The binder covered a surface of the target, a TNase-like domain-containing protein from Pseudomonadota, where strands lie next to a helix. The strands offered small hydrophobic side chains, a histidine and accessible backbone, the helix was largely polar, and a phenylalanine sat in the loop just beyond it.

Target sequence: MWTSNVKQMYRQRLFFPLLLLLSLSTHATTLTGTVVSVADGDTITVLDAHHEQHKIRVAGIDAPEKAQPFGQRSKESLSAMVFGKEVDVHWHKQDRYQRIVGKVMVATSSCRASQCPKTLDAGLAQLSVGLAWWYEKYAKEQSPEDAGRYEFAAHEARAKRAGLWADGHPVPPWEWRKGER

Starting minibinder, 65 residues: QLDAQDLYDMIEETKGEEEFESIIRILEEPVRDGIDIPEEEEHAKEGIKLAKKLLKKARKENAAQ

This is the structural model for those sequences.
């Protein structure tokens, strides 16, 4: 019976503020809204339910610049997938230009249901048709699973010479930008 | 058209004159700069037309209050 008081004291002494044991869980945020502008093959503007504009850069890809070969085709491809459609943007950071860097999910045009699930990954689709580049520097923007999917899609597009890979010497956008001064 | 139905639905669900004015401004900016994708331009212009119609209706209703 003596040990009940001592156990109580040890339990009281071992109480640490719960604040020191905070979970380190990261939280992804989902933005839902309508695409009201497509600037290029990896950049869109979304208008949310509160009528606020959000500039979105599609995570994990880099599309050809507007003046670059395949720039217009890349823009057309993204526009066909997303313009005037509701999208879900999964994100957790902004870039230095205050753009949301996120995965853009949209319903496929083939779905005829009353509610279509947003199963089309626009960034993955751009890679799969050879209208954007995957770059390992951008893999840090993505989950390990998405980075692996994107890398594989880019490799497959290159192997079958899809889109820009039909060019014998394609120039990546990050190199193109160095020459635009 | 049917390709941009979510845009039209969002405009139809919009309430308030300031919100319609914002939507019109947002859609008109790319149109003024020149949209180089004909289907996108068509949908943007139809969205603007719809928003202007509903703004006029909203202004009329507010003036009656």
């Amino acid at each position: 019976m003596w040990t009940s008081n001592v156990k109580q004291m040890y339990r009281q002494r071992l109480f640490f503020p719960l604040l020191l044991l905070l979970s380190l869980s990261t939280h992804a945020t989902t933005l839902t809204g309508t695409v009201v502008s497509v600037a290029d093959g990896d950049t869109i503007t979304v208008l949310d339910a509160h009528h606020e504009q959000h500039k979105i850069r599609v995570a994990g890809i880099d599309a050809p610049e507007k003046a670059q070969p395949f720039g217009q085709r890349s823009k057309e491809s993204l526009s066909a997938m997303v313009f005037g459609k509701e999208v879900d943007v999964h994100w957790h950071k902004q870039d230095r230009y205050q753009r949301i860097v996120g995965k853009v999910m949209v319903a496929t045009s083939s779905c005829r249901a009353s509610q279509c699930p947003k199963t089309l990954d626009a960034g993955l689709a751009q890679l799969s048709v050879g209208l954007a580049w995957w770059y390992e520097k951008y893999a840090k923007e993505q989950s390990p699973e998405d980075a692996g999917r994107y890398e594989f899609a880019a490799h497959e597009a290159r192997a079958k010479r899809a889109g820009l890979w039909a060019d014998g010497h394609p120039v990546p956008p990050w190199e193109w930008r160095k020459g635009e001064r | 058209q049917l390709d941009a139905q979510d845009l039209y639905d969002m405009i139809e669900e919009t309430k308030g004159e300031e919100e319609f004015e914002s939507i019109i401004r947002i859609l008109e900016e790319p149109v003024r700069d020149g949209i180089d994708i004909p289907e996108e331009e068509e949908h943007a212009k139809e969205g603007i037309k719809l928003a202007k119609k509903l703004l006029k209706k909203a202004r009329k209703e507010n003036a009656a209050q």

The binder's first two helices lay mainly against the strands, while the following loop and third helix met the target's helix and Phe83. All structures and effects here came from comparing computed models of the complex, and none was measured. Each step made one change to the reference, the best design up to that point.

## Step 1: E40D

Glu40, in the binder's third helix, hydrogen-bonded to target Ser79 and rested against Phe83. Shortening it to aspartate was predicted to weaken binding greatly. The variant could not be placed reliably on the target. Since the charge was preserved, the missing reach probably mattered.

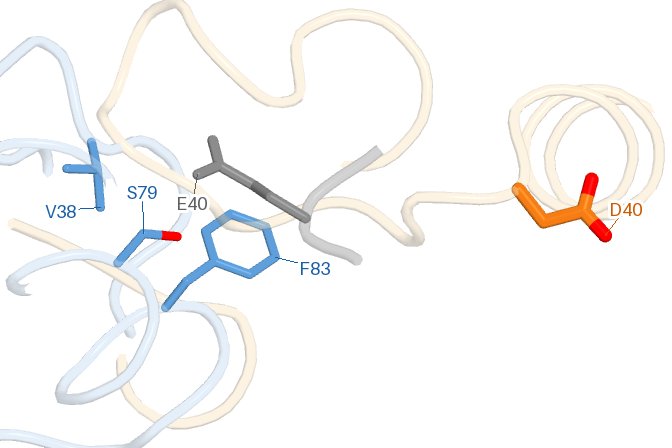
E40D laid onto the reference pose near target Val38, Ser79 and Phe83, with the old side chain gray, the new one orange and target residues blue. Throughout, dashed lines are the polar contacts of just the one model drawn; some don't hold up in repeat predictions, and the text doesn't count them.

## Step 2: I26V

Ile26, in the binder's second helix, lay against target Val36, Leu47 and Gln53. With valine, predicted affinity rose, and this variant became the reference. Val26 kept Val36 and Gln53 but let go of Leu47, while binder Leu2 gained contact with target Phe83. The smaller branched side chain may have let the binder settle differently.

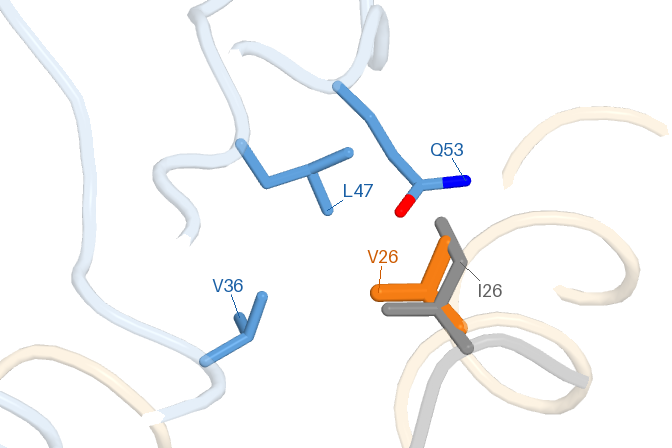
I26V beside target Val36, Leu47 and Gln53.

## Step 3: Q5W

Gln5, in the binder's first helix, only grazed target Gly84. Predicted binding was much weaker with tryptophan. The ring likewise just brushed Gly84, and binder Met10 lost contact with target Thr34, so the added bulk may have disturbed the seating of the helix.

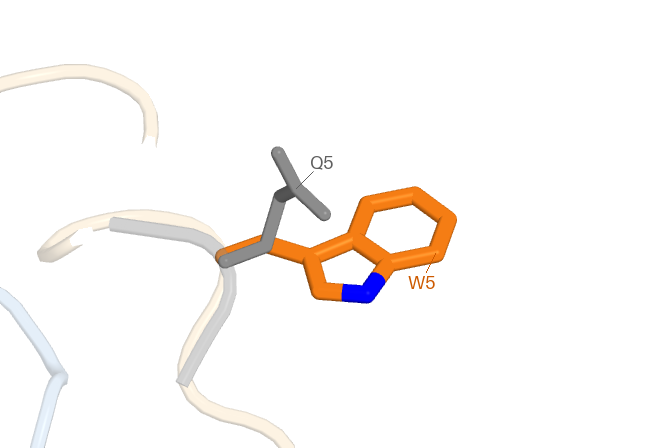
Q5W, with no target residue near enough to be drawn.

## Step 4: I37S

Ile37, in the loop before the binder's third helix, leaned on target Lys75 and Glu76. Serine was predicted to weaken binding sharply. No dependable arrangement of the complex emerged. Such a small side chain probably could not cover the aliphatic stems of those charged residues.

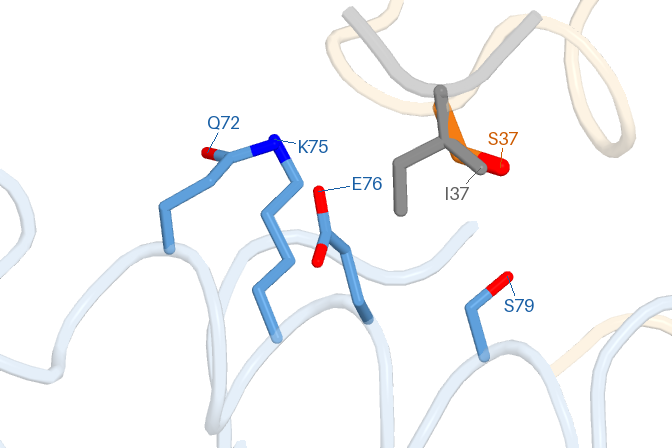
I37S laid onto the reference pose near target Gln72, Lys75, Glu76 and Ser79.

## Step 5: D6Y

Asp6, in the binder's first helix, touched target Lys85 and Glu86 and hydrogen-bonded to the Glu86 backbone. The tyrosine variant was predicted to bind far more weakly. Tyr6 still touched both residues, but the hydrogen bond was gone, suggesting that a ring could not replace a short carboxylate suited to meeting a backbone amide.

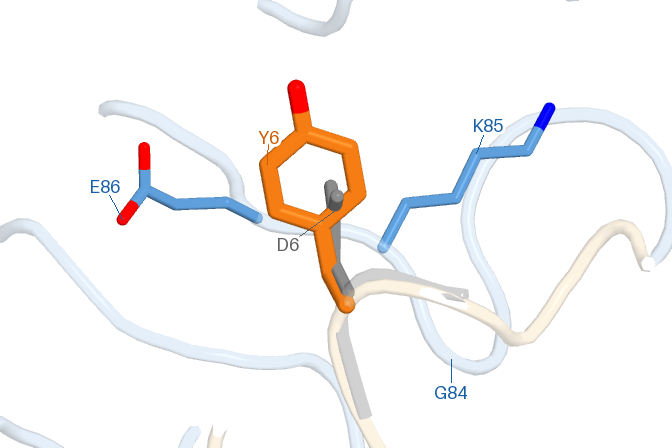
D6Y beside target Gly84, Lys85 and Glu86.

## Step 6: E19K

Glu19, in the binder's second helix, sat against target His51. When lysine reversed its charge, predicted affinity fell steeply. The binder's position became uncertain, and one plausible reading is that the histidine's surroundings suited an acid better than a base.

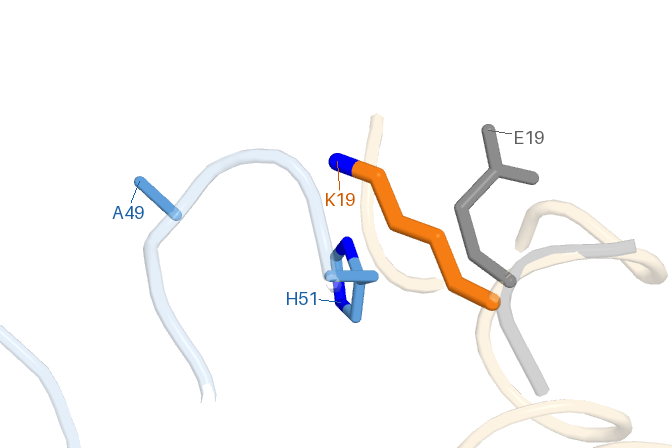
E19K laid onto the reference pose near target Ala49 and His51.

## Step 7: I37Y

Tyrosine replaced binder Ile37, the loop residue on target Lys75 and Glu76. Predicted binding was essentially unchanged, and the reference kept isoleucine. Tyr37 lay against Glu76 and Ser79, binder Glu40 gained a salt bridge to target Lys75, and binder Leu7 reached target Phe83. These gains may have offset the lost packing on Lys75.

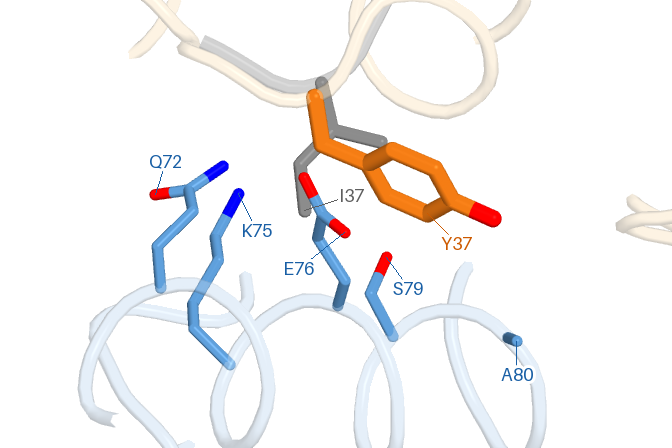
I37Y beside target Gln72, Lys75, Glu76, Ser79 and Ala80.

## Step 8: I37Q

Binder Ile37 was next changed to glutamine, putting an amide where hydrocarbon had met target Lys75 and Glu76. Predicted binding was far weaker. The model gave no trustworthy placement, and a flexible polar chain presumably offered less of a packing surface than isoleucine or an aromatic ring.

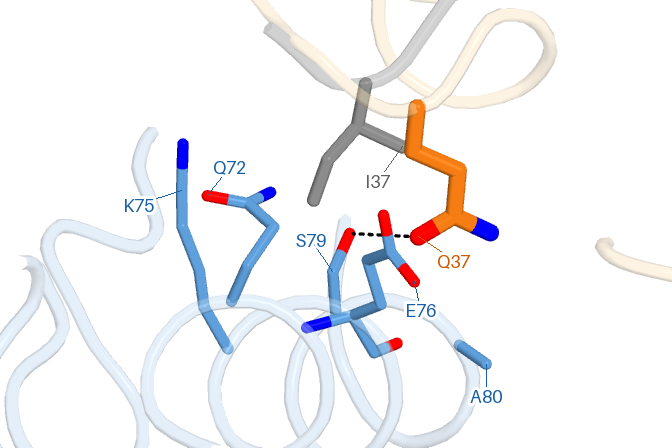
I37Q with target Gln72, Lys75, Glu76, Ser79 and Ala80.

## Step 9: E40L

Leucine took the place of binder Glu40, the partner of target Ser79 and Phe83. This was predicted to weaken binding severely, and left the complex poorly defined. Leucine could in principle lie against phenylalanine, but its side chain cannot hydrogen-bond to serine, which may explain the loss.

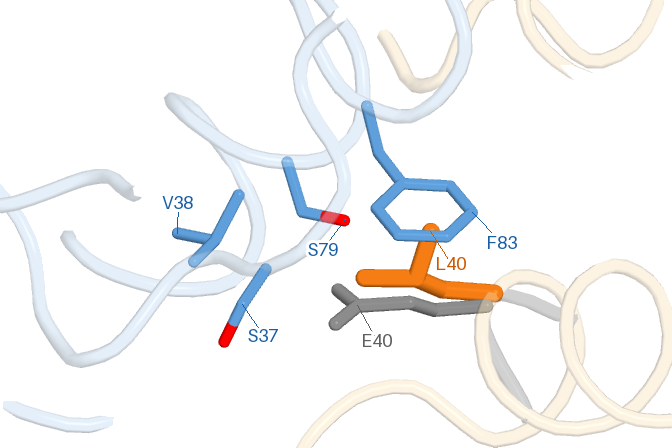
E40L laid onto the reference pose near target Ser37, Val38, Ser79 and Phe83.

## Step 10: P30N

Pro30, in the binder's second helix, made only glancing contact with target Val36 and Ser37. With asparagine, predicted affinity fell a long way. Asn30 formed a hydrogen bond to the Val36 backbone, but binder Met10 left target Thr34, and the backbone of binder Asp36 lost its bond to target Gln72. Removing proline may have altered the local shape enough to unsettle both regions.

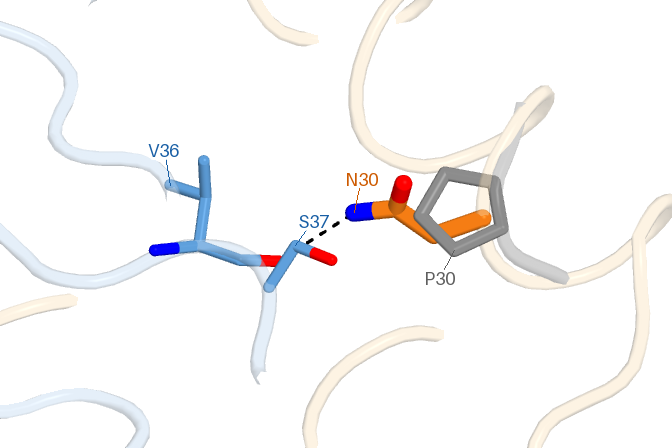
P30N beside target Val36 and Ser37.

## Step 11: I37L

Binder Ile37, against target Lys75 and Glu76, was exchanged for its isomer leucine. The variant was predicted to bind much more weakly. Leu37 merely skimmed Glu76, Ser79 and Ala80, and binder Asp36 now touched target Gln72 without its backbone hydrogen bond. Hydrophobicity alone was apparently insufficient, and the shape of the side chain seemed to count.

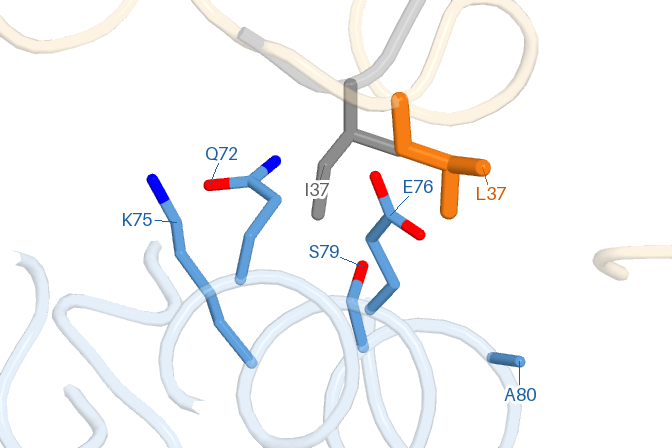
I37L beside target Gln72, Lys75, Glu76, Ser79 and Ala80.

## Step 12: L7I

Leu7, in the binder's first helix, nestled against target Thr34 and Gly84 and shared a backbone-to-backbone hydrogen bond with Gly84. Isoleucine was predicted to weaken binding greatly. No reliable docking resulted. Moving the branch next to the main chain could have crowded this close approach of the two backbones.

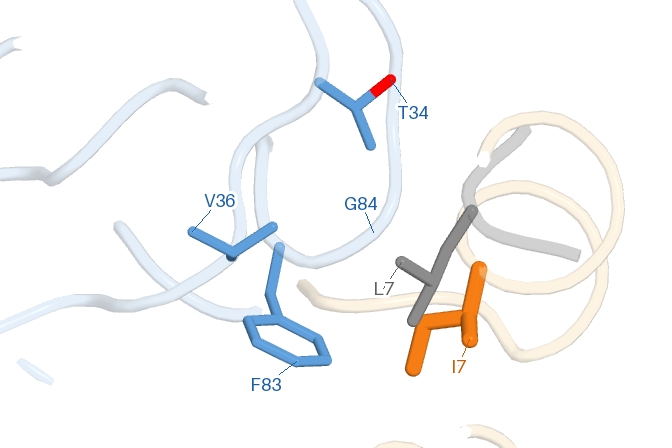
L7I laid onto the reference pose near target Thr34, Val36, Phe83 and Gly84.

## Step 13: V26E

Binder Val26, in contact with target Val36 and Gln53, became glutamate. Predicted affinity fell sharply, and the binder had no well-determined position. A charge was probably costly to bury on a largely nonpolar patch that had accommodated both valine and isoleucine.

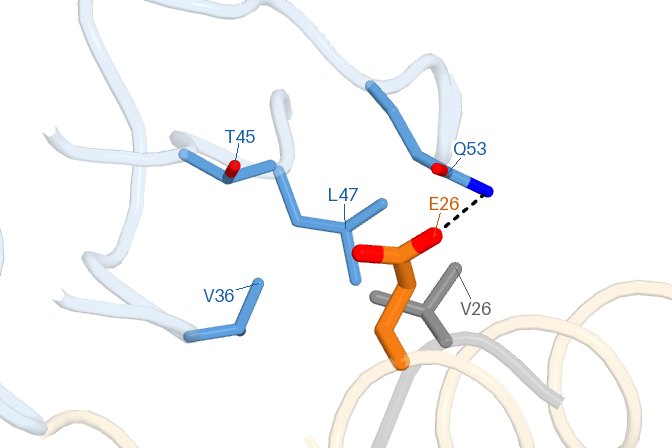
V26E with target Val36, Thr45, Leu47 and Gln53.

## Step 14: T14K

Thr14, in the loop after the binder's first helix, both touched target His51 and hydrogen-bonded to it. With lysine, predicted binding was far weaker. The modelled complex was too uncertain to read contacts from, but a long cationic chain would be unlikely to reproduce threonine's short-range bond.

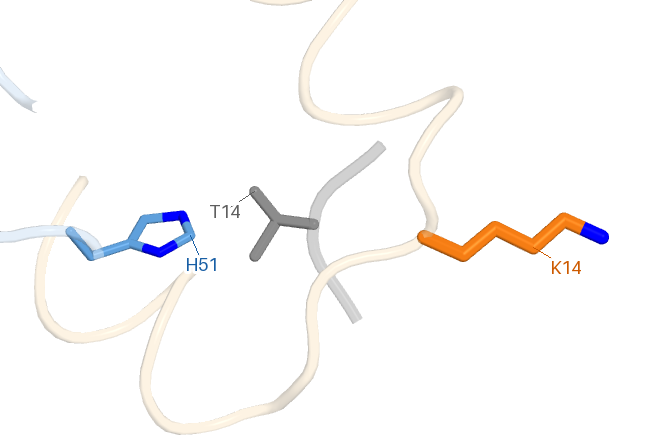
T14K laid onto the reference pose near target His51.

## Step 15: E40N

Asparagine was tried in place of binder Glu40, which spanned target Ser79 and Phe83. This variant was predicted to bind far more weakly and could not be positioned with any certainty. Together with aspartate and leucine, it suggested that the site needed both length and a polar tip.

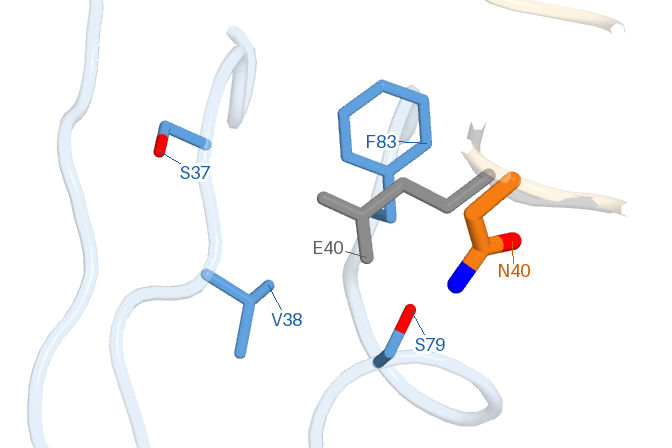
E40N laid onto the reference pose near target Ser37, Val38, Ser79 and Phe83.

## Step 16: M10F

Met10, in the binder's first helix, lay across target Thr34 and Leu47. Phenylalanine was predicted to strengthen binding, and it joined Val26 in the reference. Phe10 gave up Thr34, kept Leu47 and reached Asp48 and His51. The broad, rigid ring probably covered this part of the strands better than flexible methionine.

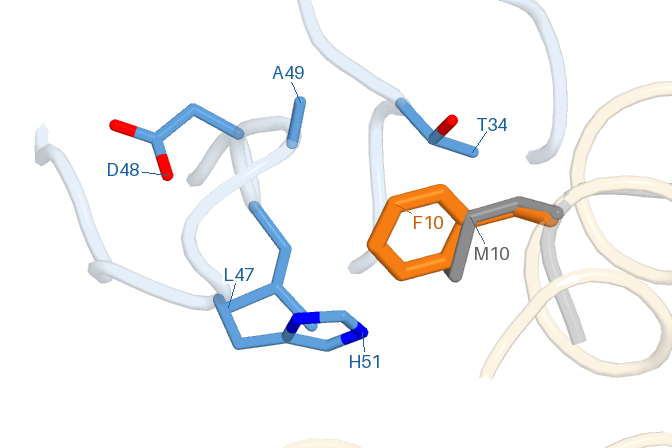
M10F beside target Thr34, Leu47, Asp48, Ala49 and His51.

## Step 17: L2I

Leu2, in the binder's N-terminal loop, rested on target Phe83. The isoleucine variant was predicted to bind more tightly and became the reference. Ile2 retained Phe83 and added target Ser79, so its different branching may have fitted better against the end of the target's helix.

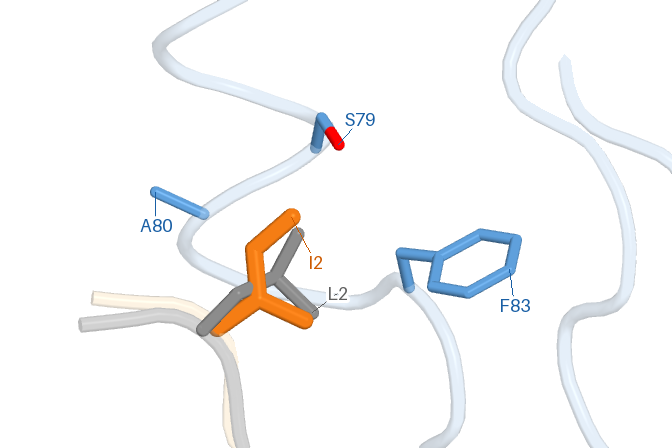
L2I beside target Ser79, Ala80 and Phe83.

The best design overall carried L2I/M10F/I26V: QIDAQDLYDFIEETKGEEEFESIIRVLEEPVRDGIDIPEEEEHAKEGIKLAKKLLKKARKENAAQ

Its predicted binding was far stronger than that of the starting design, and its interface was modelled with confidence. It also showed a hydrogen bond from binder Ser22 to the backbone of target His51, which could not be assigned to any single change.

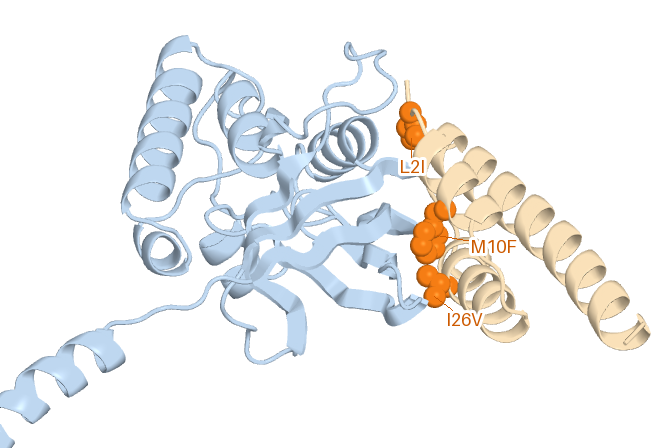
The whole final complex, with the target pale blue, the binder pale orange and the side chains of L2I/M10F/I26V as orange spheres.

Along the target's strands, the predictions favored closely fitted nonpolar side chains: an aromatic ring at binder position 10 over target Leu47 and His51, and a compact valine at 26, alongside Leu27, on target Val36. Around His51 they also favored the binder's short hydrogen-bonding Thr14 and acidic Glu19, with Ser22 and Ile23 adding contacts that were not tested. Where the binder met the backbone of target Gly84 to Glu86, they favored keeping Asp6 and Leu7 with their hydrogen bonds.

At the target's helix and Phe83, the predictions favored isoleucine at binder position 2, isoleucine or tyrosine at 37, and the long, polar glutamate at 40. They argued against lysine at 14 or 19, glutamate at 26, bulky aromatics at 5 or 6, asparagine in place of Pro30, serine or glutamine at 37, and shorter or nonpolar side chains at 40. Even leucine and isoleucine were not interchangeable: predicted binding was stronger with isoleucine at 2 and 37, but with leucine at 7.